Scientist: The target is a CAP domain-containing protein from Chitinophagaceae, and the binder is a nanobody. Numbering runs straight along each chain, not by an antibody scheme.
Target sequence: MNQHRTGMGLAPLQWDKTIYTEAVEHSNDMAKHRVVFGHDGFDNRFNAIKSKLGYLRGGAENVALGHLDAQAVVNGWLHSPGHKKNIEGSYNLTAIGIAQSNDGNLYFTQIFIYKPN
Starting nanobody: QVKLQESGGGLVQPGGSLRLSCASSVPLSSEWYLGWYRQAPGKQRELVAGIARYGVTNYADSVKGRFTISRDDAKNTVFLQMNSLTTEDTAVYYCNANDPNIIFGSNYWGQGTQVTVSS

The predicted pose of the binder on its target:
């Protein structure tokens, strides 16, 4: 992902543990069918991140489901206009959470955050 | 505005089969997660089956091996084939579509179709 951004002249995204915790939790919730696949509850995830990191000016989220490795997921997102827009967005922090369901499907959540200096 | 309309519900005997259809008023994107959920009286709505990008499917344990979800993008339709029905499958079945490109307002629901399994 950061190779794509630096190839476009964008600053690389920094990994963040607080974002990772929320991304993994959502992937687990989807994999356990506690929530539908998608973005339901993103407000709560954003607010949870904000409560620990302080002021945040923006956020976005990408999700994926399948029997894919991380590179395949990122490539799929880059061929999806809405997901690509998030990858190319004005963010500085990110993390990807991955969970596996009992049937072997993998659920991916990537959250993007802009935390001003 | 996306409208989803379910059809194919009804009364069926135990051991019987039904095929539910969900027609979309707009083209189904290959990126959308499409699902069937059900709600029995006094119970919470639960996942029955879903189909995601790349044709990846998932099923509730209670229906695995008996139900099959499929999609026909040329017809803008999602199907649920239900075999070996039992009285425990009696519920209102709802079609759901989720556009993962949209963070807010990304879920679309049908009005539901009643399936009743009774001898």
């Amino acid at each position: 992902m950061n190779q794509h951004r630096t190839g476009m002249g964008l600053a690389p995204l920094q990994w963040d543990k607080t974002i990772y915790t929320e991304a993994v939790e959502h992937s687990n919730d989807m994999a356990k069918h506690r929530v539908v696949f998608g973005h339901d509850g993103f407000d709560n995830r954003f607010n949870a991140i904000k409560s620990k990191l302080g002021y945040l000016r923006g956020g976005a989220e990408n999700v994926a489901l399948g029997h894919l490795d991380a590179q395949a997921v990122v490539n799929g997102w880059l061929h999806s206009p809405g997901h690509k827009k998030n990858i190319e967005g004005s963010y500085n922090l990110t993390a990807i959470g991955i969970a596996q369901s009992n049937d072997g499907n993998l659920y991916f959540t990537q959250i993007f955050i802009y935390k001003p200096n | 505005q996306v409208k989803l309309q379910e059809s194919g519900g009804g009364l069926v005997q135990p051991g019987g089969s039904l095929r539910l259809s969900c027609a979309s008023s707009v083209p189904l994107s290959s990126e959308w997660y499409l699902g069937w959920y059900r709600q029995a009286p006094g119970k919470q709505r639960e996942l029955v089956a879903g189909i995601a990008r790349y044709g990846v499917t998932n099923y509730a344990d209670s229906v695995k091996g008996r139900f099959t979800i499929s999609r026909d993008d040329a017809k803008n339709t999602v199907f649920l084939q239900m075999n070996s029905l039992t009285t425990e499958d009696t519920a209102v079945y709802y079609c759901n579509a989720n556009d993962p490109n949209i963070i807010f307002g990304s879920n679309y629901w049908g009005q539901g179709t009643q399936v009743t399994v009774s001898s």
How does the starting design sit?

Colleague: Every pose here, and every change in binding, is a computed prediction and not a measurement. In the modelled complex, CDR3 does much of the work. Its Asn101 side chain hydrogen-bonds to the target's Ser80 and His83 and to the backbone of Gly82 and His83. Ile103 packs against target His39, Phe42 and Ala60, Phe104 lies on Asp43, Pro100 covers Phe37 and His83, and Asn107 hydrogen-bonds to Asp40. From CDR1, Tyr33 rests on target Phe37 and Leu65, while Glu31 hydrogen-bonds to Ser80. In CDR2, Arg53 reaches the backbone of Gly76 and Asn58 bonds to Tyr107. This design is the first template, and a step replaces it only if it is predicted to bind better.

Scientist: The first step makes Y33D in CDR1 and N98D in CDR3, so two acidic side chains arrive together. What happens?

Colleague: The pair is predicted to destabilize the complex strongly, and the template stays. Tyr33 had been packing on target Phe37 and Leu65, while Asn98 only grazed Phe37 and Gly38. Neither aspartate can be placed reliably. A likely reason is that a small charged group is a poor replacement for an aromatic ring on greasy residues, though the two substitutions can't be separated here.

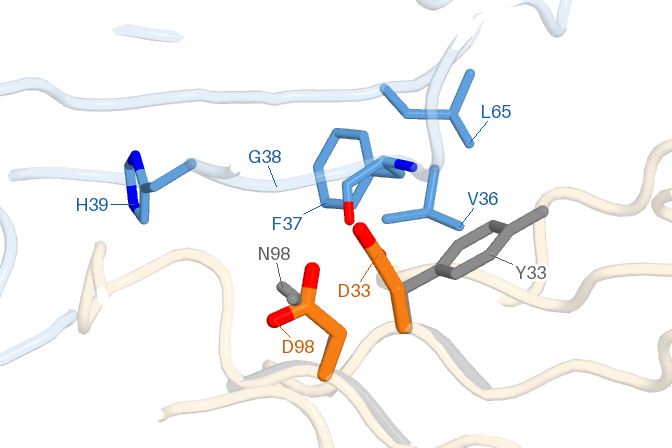
Close-up of Y33D and N98D, laid onto the earlier design's pose, with old side chains gray, new ones orange and target residues Val36, Phe37, Gly38, His39 and Leu65 blue. In every panel, a dashed line is a polar contact in that particular model; the discussion ignores those that don't recur across predictions.

Scientist: Next, Y59P in CDR2 is combined with P100L in CDR3. One proline comes in and another goes out.

Colleague: This step is expected to hurt, so nothing is carried forward. Tyr59 had no lasting contact with the target. Pro100 had more to lose: it packed on Phe37 and His83, and its own backbone hydrogen-bonded to His39 and His83. The model gives no dependable position for either new residue, so the contacts don't say which substitution matters more.

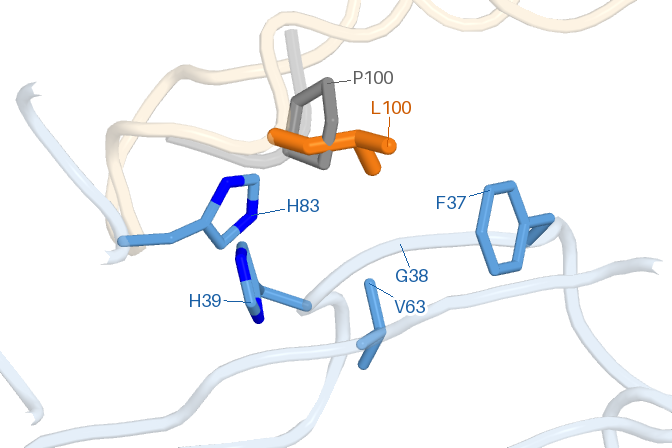
Close-up of P100L with target residues Phe37, Gly38, His39, Val63 and His83.

Scientist: What about E31Y in CDR1 with N58L in CDR2? An acid becomes an aromatic, and an amide becomes a hydrocarbon.

Colleague: Together they are predicted to be harmful. Glu31 was hydrogen-bonded to the target's Ser80, and Asn58 to Tyr107. Leucine cannot make a side-chain hydrogen bond, which may be part of the cost. The new side chains have no trustworthy placement, and the template is unchanged.

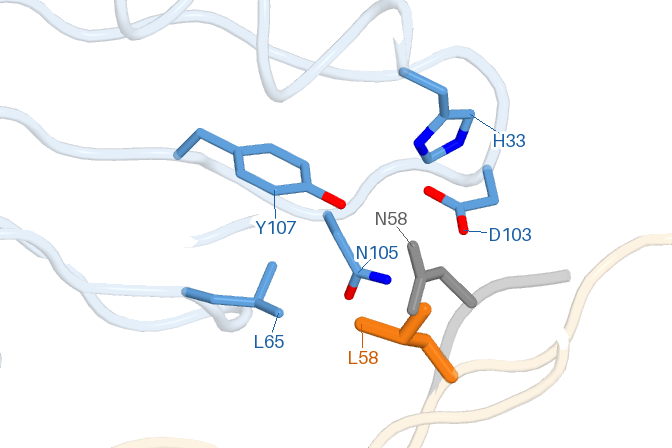
Close-up of N58L with target residues His33, Leu65, Asp103, Asn105 and Tyr107.

Scientist: The following step pairs R53E in CDR2, a reversal of charge, with N101L in CDR3.

Colleague: That combination is predicted to destabilize the complex, and it is dropped. Arg53 gave a hydrogen bond to the backbone of target Gly76. Asn101 had its polar network with Ser80, Gly82 and His83, which a leucine side chain cannot reproduce. That loss probably contributes, but the blame can't be divided between the two.

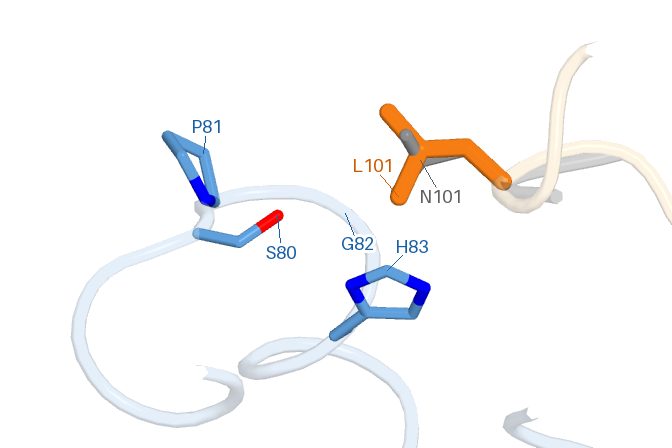
Close-up of N101L with target residues Ser80, Pro81, Gly82 and His83.

Scientist: Arg53 changes again, now as R53T, alongside N107R in CDR3. One positive charge leaves and another arrives elsewhere.

Colleague: The expected effect is again to hurt, so the template keeps both original residues. Threonine is much shorter than arginine and may not reach Gly76's backbone. Asn107 was hydrogen-bonded to target Asp40. An arginine facing an aspartate might look attractive on charge alone, yet the model finds no reliable pose for it.

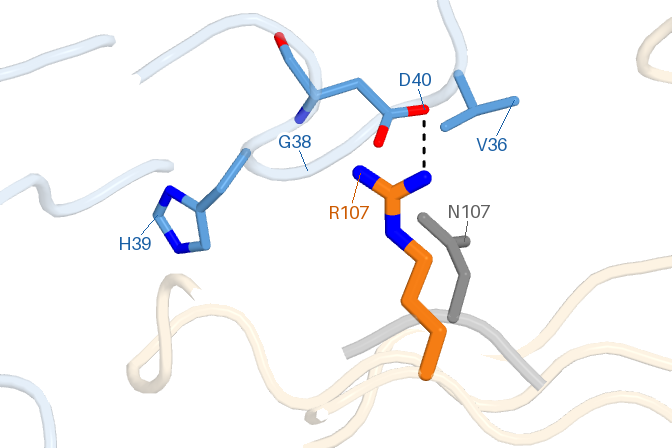
Close-up of N107R with target residues Val36, Gly38, His39 and Asp40.

Scientist: Then R53L comes with F104L in CDR3, putting leucine at both positions.

Colleague: This one is predicted to be harmful too, and the template holds. Leu53 cannot supply the hydrogen bond that Arg53 made to Gly76's backbone. Phe104 had been lying against target Asp43, and leucine offers that acid no polar partner either. Neither leucine settles into a credible position, and their effects remain tangled.

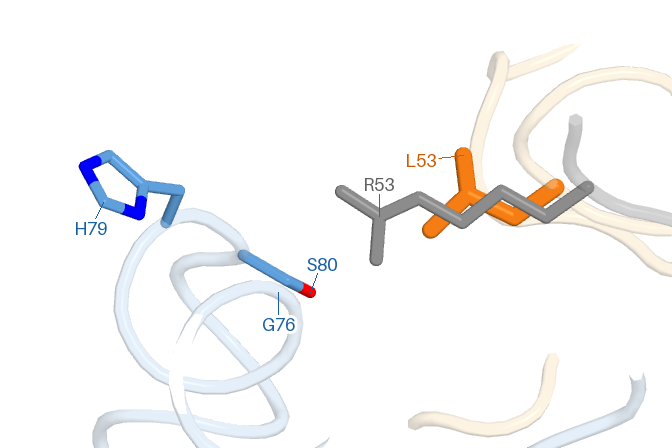
Close-up of R53L with target residues Gly76, His79 and Ser80.

Scientist: Y54F in CDR2 removes one hydroxyl, and N101D in CDR3 turns an amide into an acid of nearly the same size. How do they do?

Colleague: The two are predicted to destabilize the complex and are not kept. Tyr54 packed on target Leu68, a contact phenylalanine could plausibly imitate. Asn101 was the residue bonded to Ser80, Gly82 and His83, and the added negative charge may suit that spot poorly. That is only an inference, since no confident arrangement emerges for either residue.

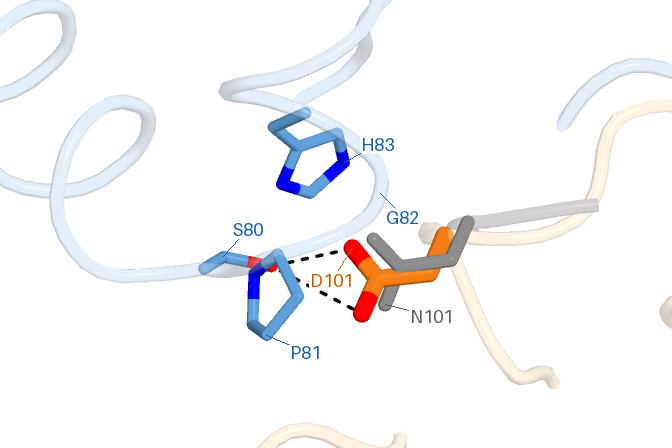
Close-up of N101D with target residues Ser80, Pro81, Gly82 and His83.

Scientist: Y33L in CDR1 arrives with V56E in CDR2. One side chain stays hydrophobic while the other gains a charge.

Colleague: Expect this step to hurt badly; the template stays. Tyr33 covered Phe37 and Leu65 on the target, and Val56 sat on Gly66. Leucine is greasy but lacks the aromatic ring, and glutamate puts a charge where a small hydrocarbon had been. Either could matter, and the model cannot place them securely.

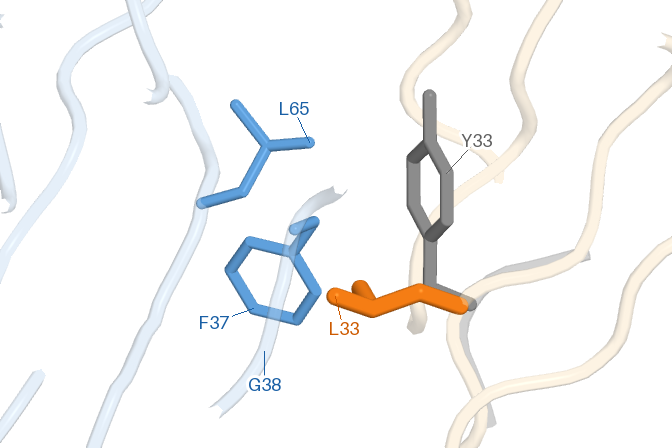
Close-up of Y33L, laid onto the earlier design's pose, with target residues Phe37, Gly38 and Leu65.

Scientist: N101I is made by itself, so this tests the CDR3 position alone.

Colleague: On its own, it is predicted to be harmful, and Asn101 remains. The asparagine side chain bonded to Ser80 and His83 and to the backbone of Gly82 and His83, besides packing on Gly82. Isoleucine is bulkier and has no polar group to offer these neighbors, which probably explains the loss. Its pose is not dependable.

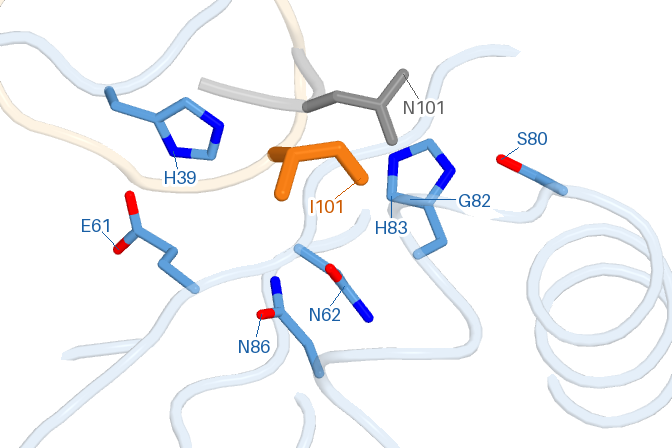
Close-up of N101I with target residues His39, Glu61, Asn62, Ser80, Gly82, His83 and Asn86.

Scientist: Now Y59Q in CDR2 joins F104H in CDR3, exchanging two aromatic residues for a polar amide and an imidazole.

Colleague: The pair is predicted to stabilize the complex, and both substitutions enter the template. His104 still packs on target Asp43 but now also hydrogen-bonds to it, a sensible match between a polar ring and an acid. Gln59 merely brushes His33 and Asp103, where Tyr59 had no steady contact. The new bond makes F104H the more visible change, but neither substitution was tried alone.

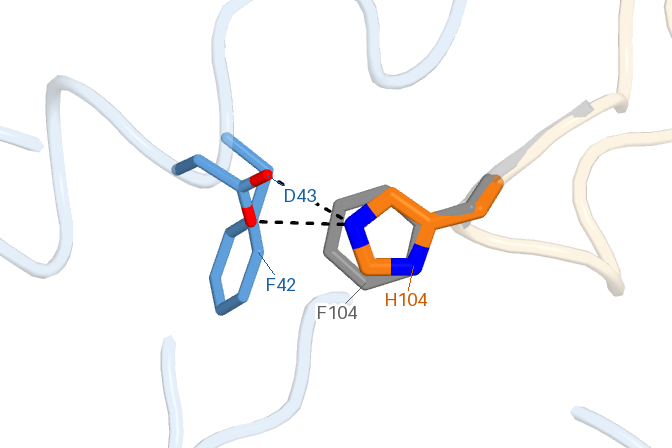
Close-up of F104H with target residues Phe42 and Asp43.

Scientist: From that new template, Y33E in CDR1 is tried with N107S in CDR3.

Colleague: A large destabilization is predicted, so both are left out. Tyr33 was packing on Phe37 and Leu65, and a charged glutamate is an unlikely substitute on those hydrophobic residues. Asn107 was hydrogen-bonded to target Asp40, and serine is shorter. Without a reliable pose, the damage can't be apportioned.

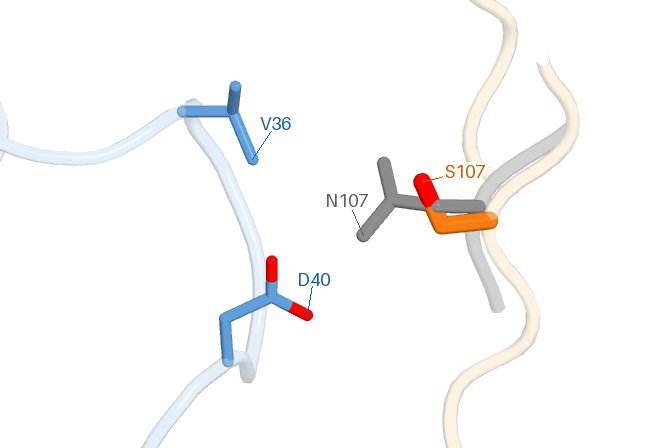
Close-up of N107S, laid onto the earlier design's pose, with target residues Val36 and Asp40.

Scientist: Two threonines come next in CDR3: N101T and I103T.

Colleague: Together they are predicted to be very helpful, and they join the template. Thr101 loses asparagine's hydrogen bonds but packs on target Gly82 and His83. Thr103 gives up His39, keeps Phe42 and Ala60, and hydrogen-bonds to the backbone of Glu61. That new bond is a plausible benefit of a small polar side chain. Nearby, Tyr33 shifts from Leu65 to Val36, while Val56 and Asn58 pick up Leu65. The gain belongs to the pair, not to either threonine.

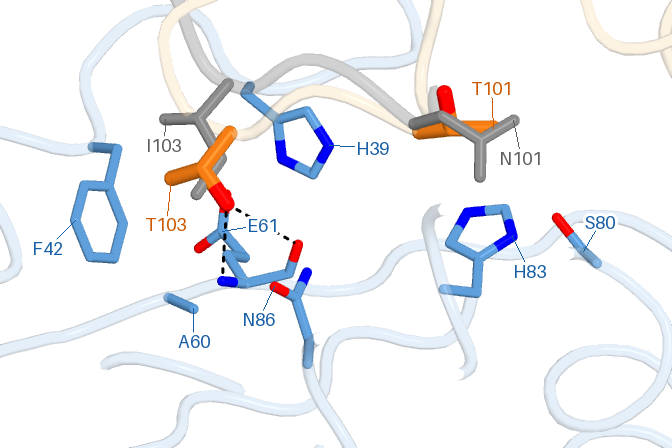
Close-up of I103T and N101T with target residues His39, Phe42, Ala60, Glu61, Ser80, His83 and Asn86.

Scientist: With the threonines in place, Y33V in CDR1 and N58I in CDR2 both introduce branched hydrocarbons.

Colleague: This is expected to hurt a great deal, and the template is untouched. Val33 still touches Phe37 and trades Val36 for Leu65. Ile58 stays on Leu65 but loses Asn58's hydrogen bond to target Tyr107. That lost bond is a reasonable partial explanation, though the remaining contacts look too similar to account for so large a drop.

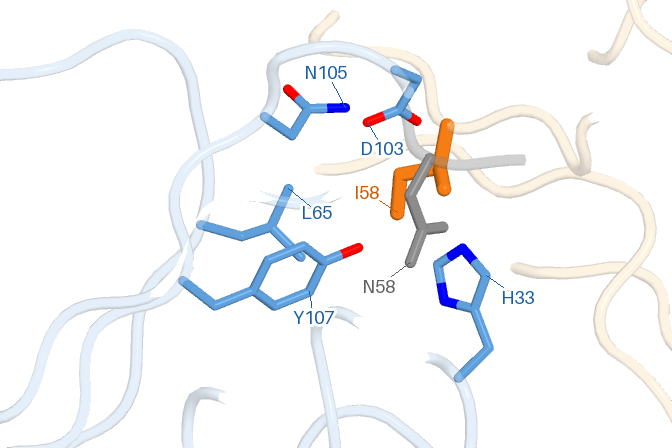
Close-up of N58I with target residues His33, Leu65, Asp103, Asn105 and Tyr107.

Scientist: T103L alone then swaps a small polar residue in CDR3 for a larger hydrophobic one.

Colleague: It is predicted to destabilize the complex, so Thr103 stays. Leu103 packs on His39 and Phe42 but loses Ala60 and the hydrogen bond to Glu61's backbone. Since leucine has no polar side-chain group, that bond cannot be replaced, which likely costs more than the extra grease returns.

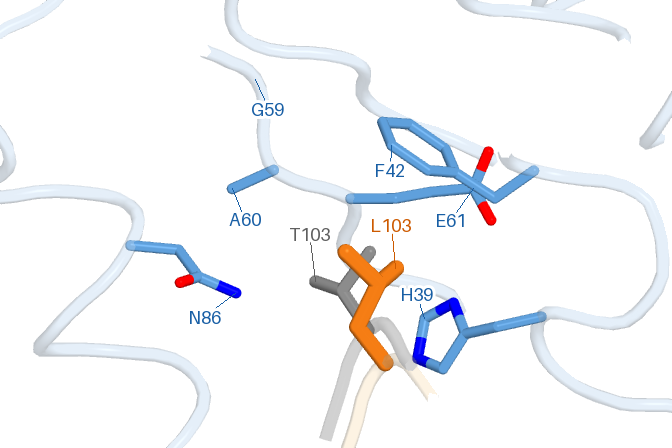
Close-up of T103L with target residues His39, Phe42, Gly59, Ala60, Glu61 and Asn86.

Scientist: What if I102V trims one CDR3 side chain while T103R makes its neighbor long and positive?

Colleague: The prediction is strongly harmful, and neither is kept. Residue 102 only grazes His39 before and after. Arg103 keeps Phe42, drops Ala60, and exchanges the bond to Glu61's backbone for one to Gly59's. Arginine's size and charge may fit poorly here, but the contacts alone don't explain such a large loss.

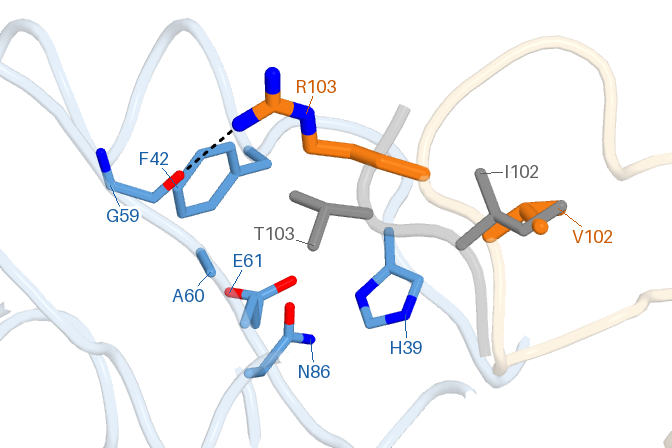
Close-up of T103R and I102V with target residues His39, Phe42, Gly59, Ala60, Glu61 and Asn86.

Scientist: Y33R in CDR1 is next, paired with P100L in CDR3.

Colleague: That pairing is predicted to be severely harmful, so it goes no further. In the current template, Tyr33 packs on Val36 and Phe37. Pro100 also covers Phe37, with its backbone bonded to His39 and His83. A charged arginine is a doubtful match for the hydrophobic pair, but no sound pose exists to separate its effect from leucine's.

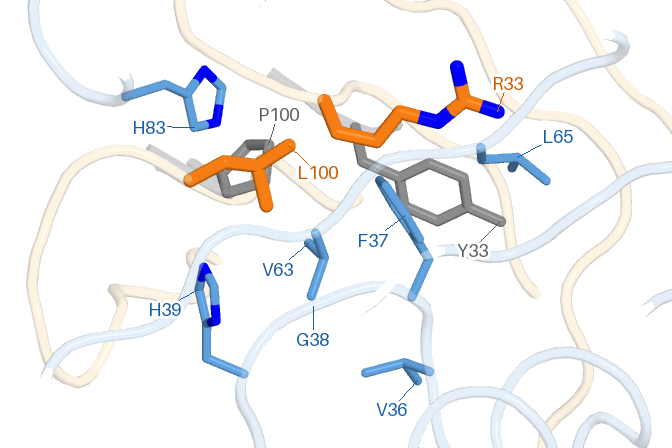
Close-up of P100L and Y33R with target residues Val36, Phe37, Gly38, His39, Val63, Leu65 and His83.

Scientist: T103R returns, this time with H104Y beside it in CDR3.

Colleague: Again, the complex is predicted to be strongly destabilized, and Thr103 and His104 remain. Arg103 makes the same exchange, Glu61's backbone for Gly59's, and loses Ala60. Tyr104 preserves the hydrogen bond to target Asp43 but no longer packs on Phe42. With that bond intact, arginine's bulk and charge are a possible cause, not a proven one.

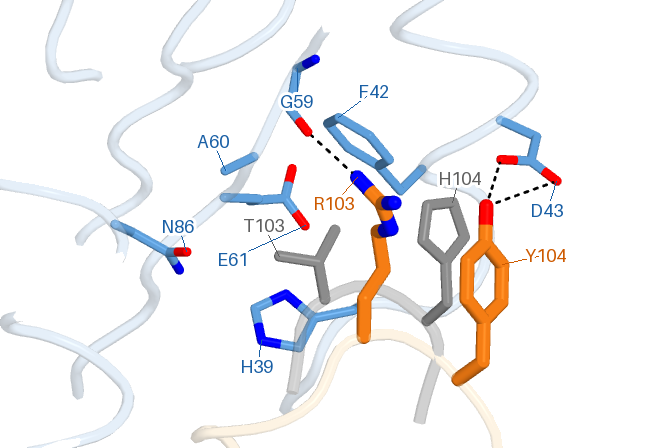
Close-up of T103R and H104Y with target residues His39, Phe42, Asp43, Gly59, Ala60, Glu61 and Asn86.

Scientist: N98D is now made alone in CDR3, changing a neutral amide to an acid.

Colleague: By itself it is predicted to be very harmful, and Asn98 is retained. In this template, the Asn98 side chain hydrogen-bonds to the backbone of target Phe37. Aspartate is similar in size, so its negative charge is the likely problem, and the model finds no dependable position for it.

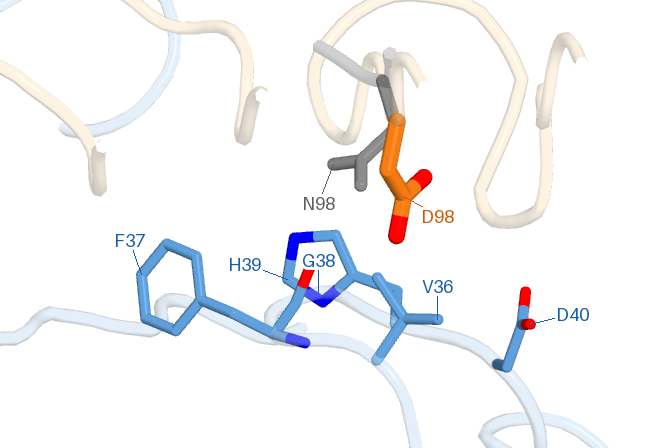
Close-up of N98D, laid onto the earlier design's pose, with target residues Val36, Phe37, Gly38, His39 and Asp40.

Scientist: And N96L, also alone, puts a hydrophobic side chain near the start of CDR3?

Colleague: This substitution is predicted to be helpful, and it enters the template. Asn96 made only slight contact with target Val36, whereas Leu96 packs properly against it. Pairing one hydrophobic residue with another is the simplest explanation. Val56 also gains a contact with Gly66.

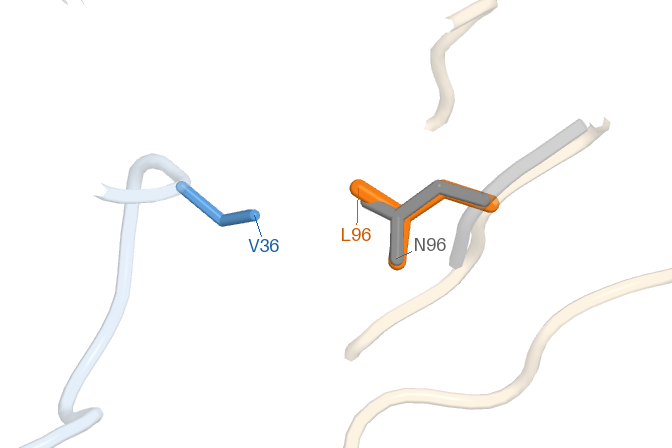
Close-up of N96L with target residue Val36.

Scientist: Which design is the overall best, then?

Colleague: It is this latest template, carrying Y59Q, F104H, N101T, I103T and N96L, and it is predicted to bind far better than the starting design.
Final nanobody: QVKLQESGGGLVQPGGSLRLSCASSVPLSSEWYLGWYRQAPGKQRELVAGIARYGVTNQADSVKGRFTISRDDAKNTVFLQMNSLTTEDTAVYYCLANDPTITHGSNYWGQGTQVTVSS

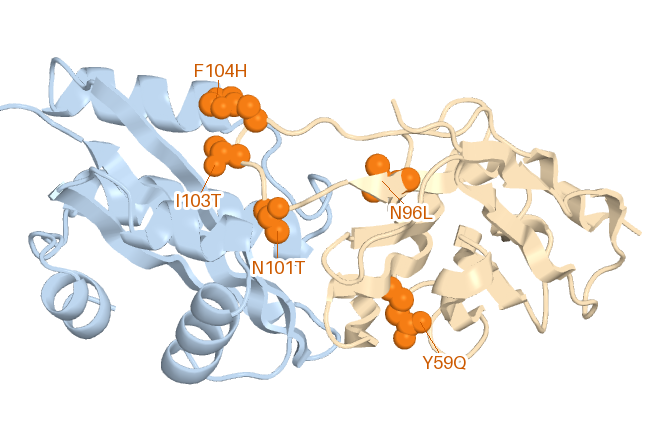
The whole final complex, with the target pale blue, the binder pale orange and the side chains that differ from the start shown as orange spheres.

Scientist: What does this target want from a binder?

Colleague: The predictions favor a CDR3 that mixes small polar and hydrophobic side chains. Position 96 should be hydrophobic, to meet target Val36. Position 98 should keep its neutral asparagine, because aspartate alone is predicted to be very harmful. At 103, threonine suits Phe42, Ala60 and Glu61's backbone; leucine alone is worse, and arginine fares badly in both its pairings. At 101, threonine does well alongside Thr103, while isoleucine alone is harmful, and leucine and aspartate fail in company. Histidine at 104 matches Asp43, though its benefit is shared with Y59Q.

Elsewhere the advice is more tentative. Keep Tyr33 against the Val36 and Phe37 patch: five replacements, charged and hydrophobic, all sit in strongly harmful pairs, but none was isolated. Arg53, Asn58, Pro100 and Asn107 also look worth keeping, with the same caution. Avoid placing charge on the hydrophobic patch, or giving up a polar contact for bulk alone. These are predicted preferences, and whether any of the designs truly binds is still unknown.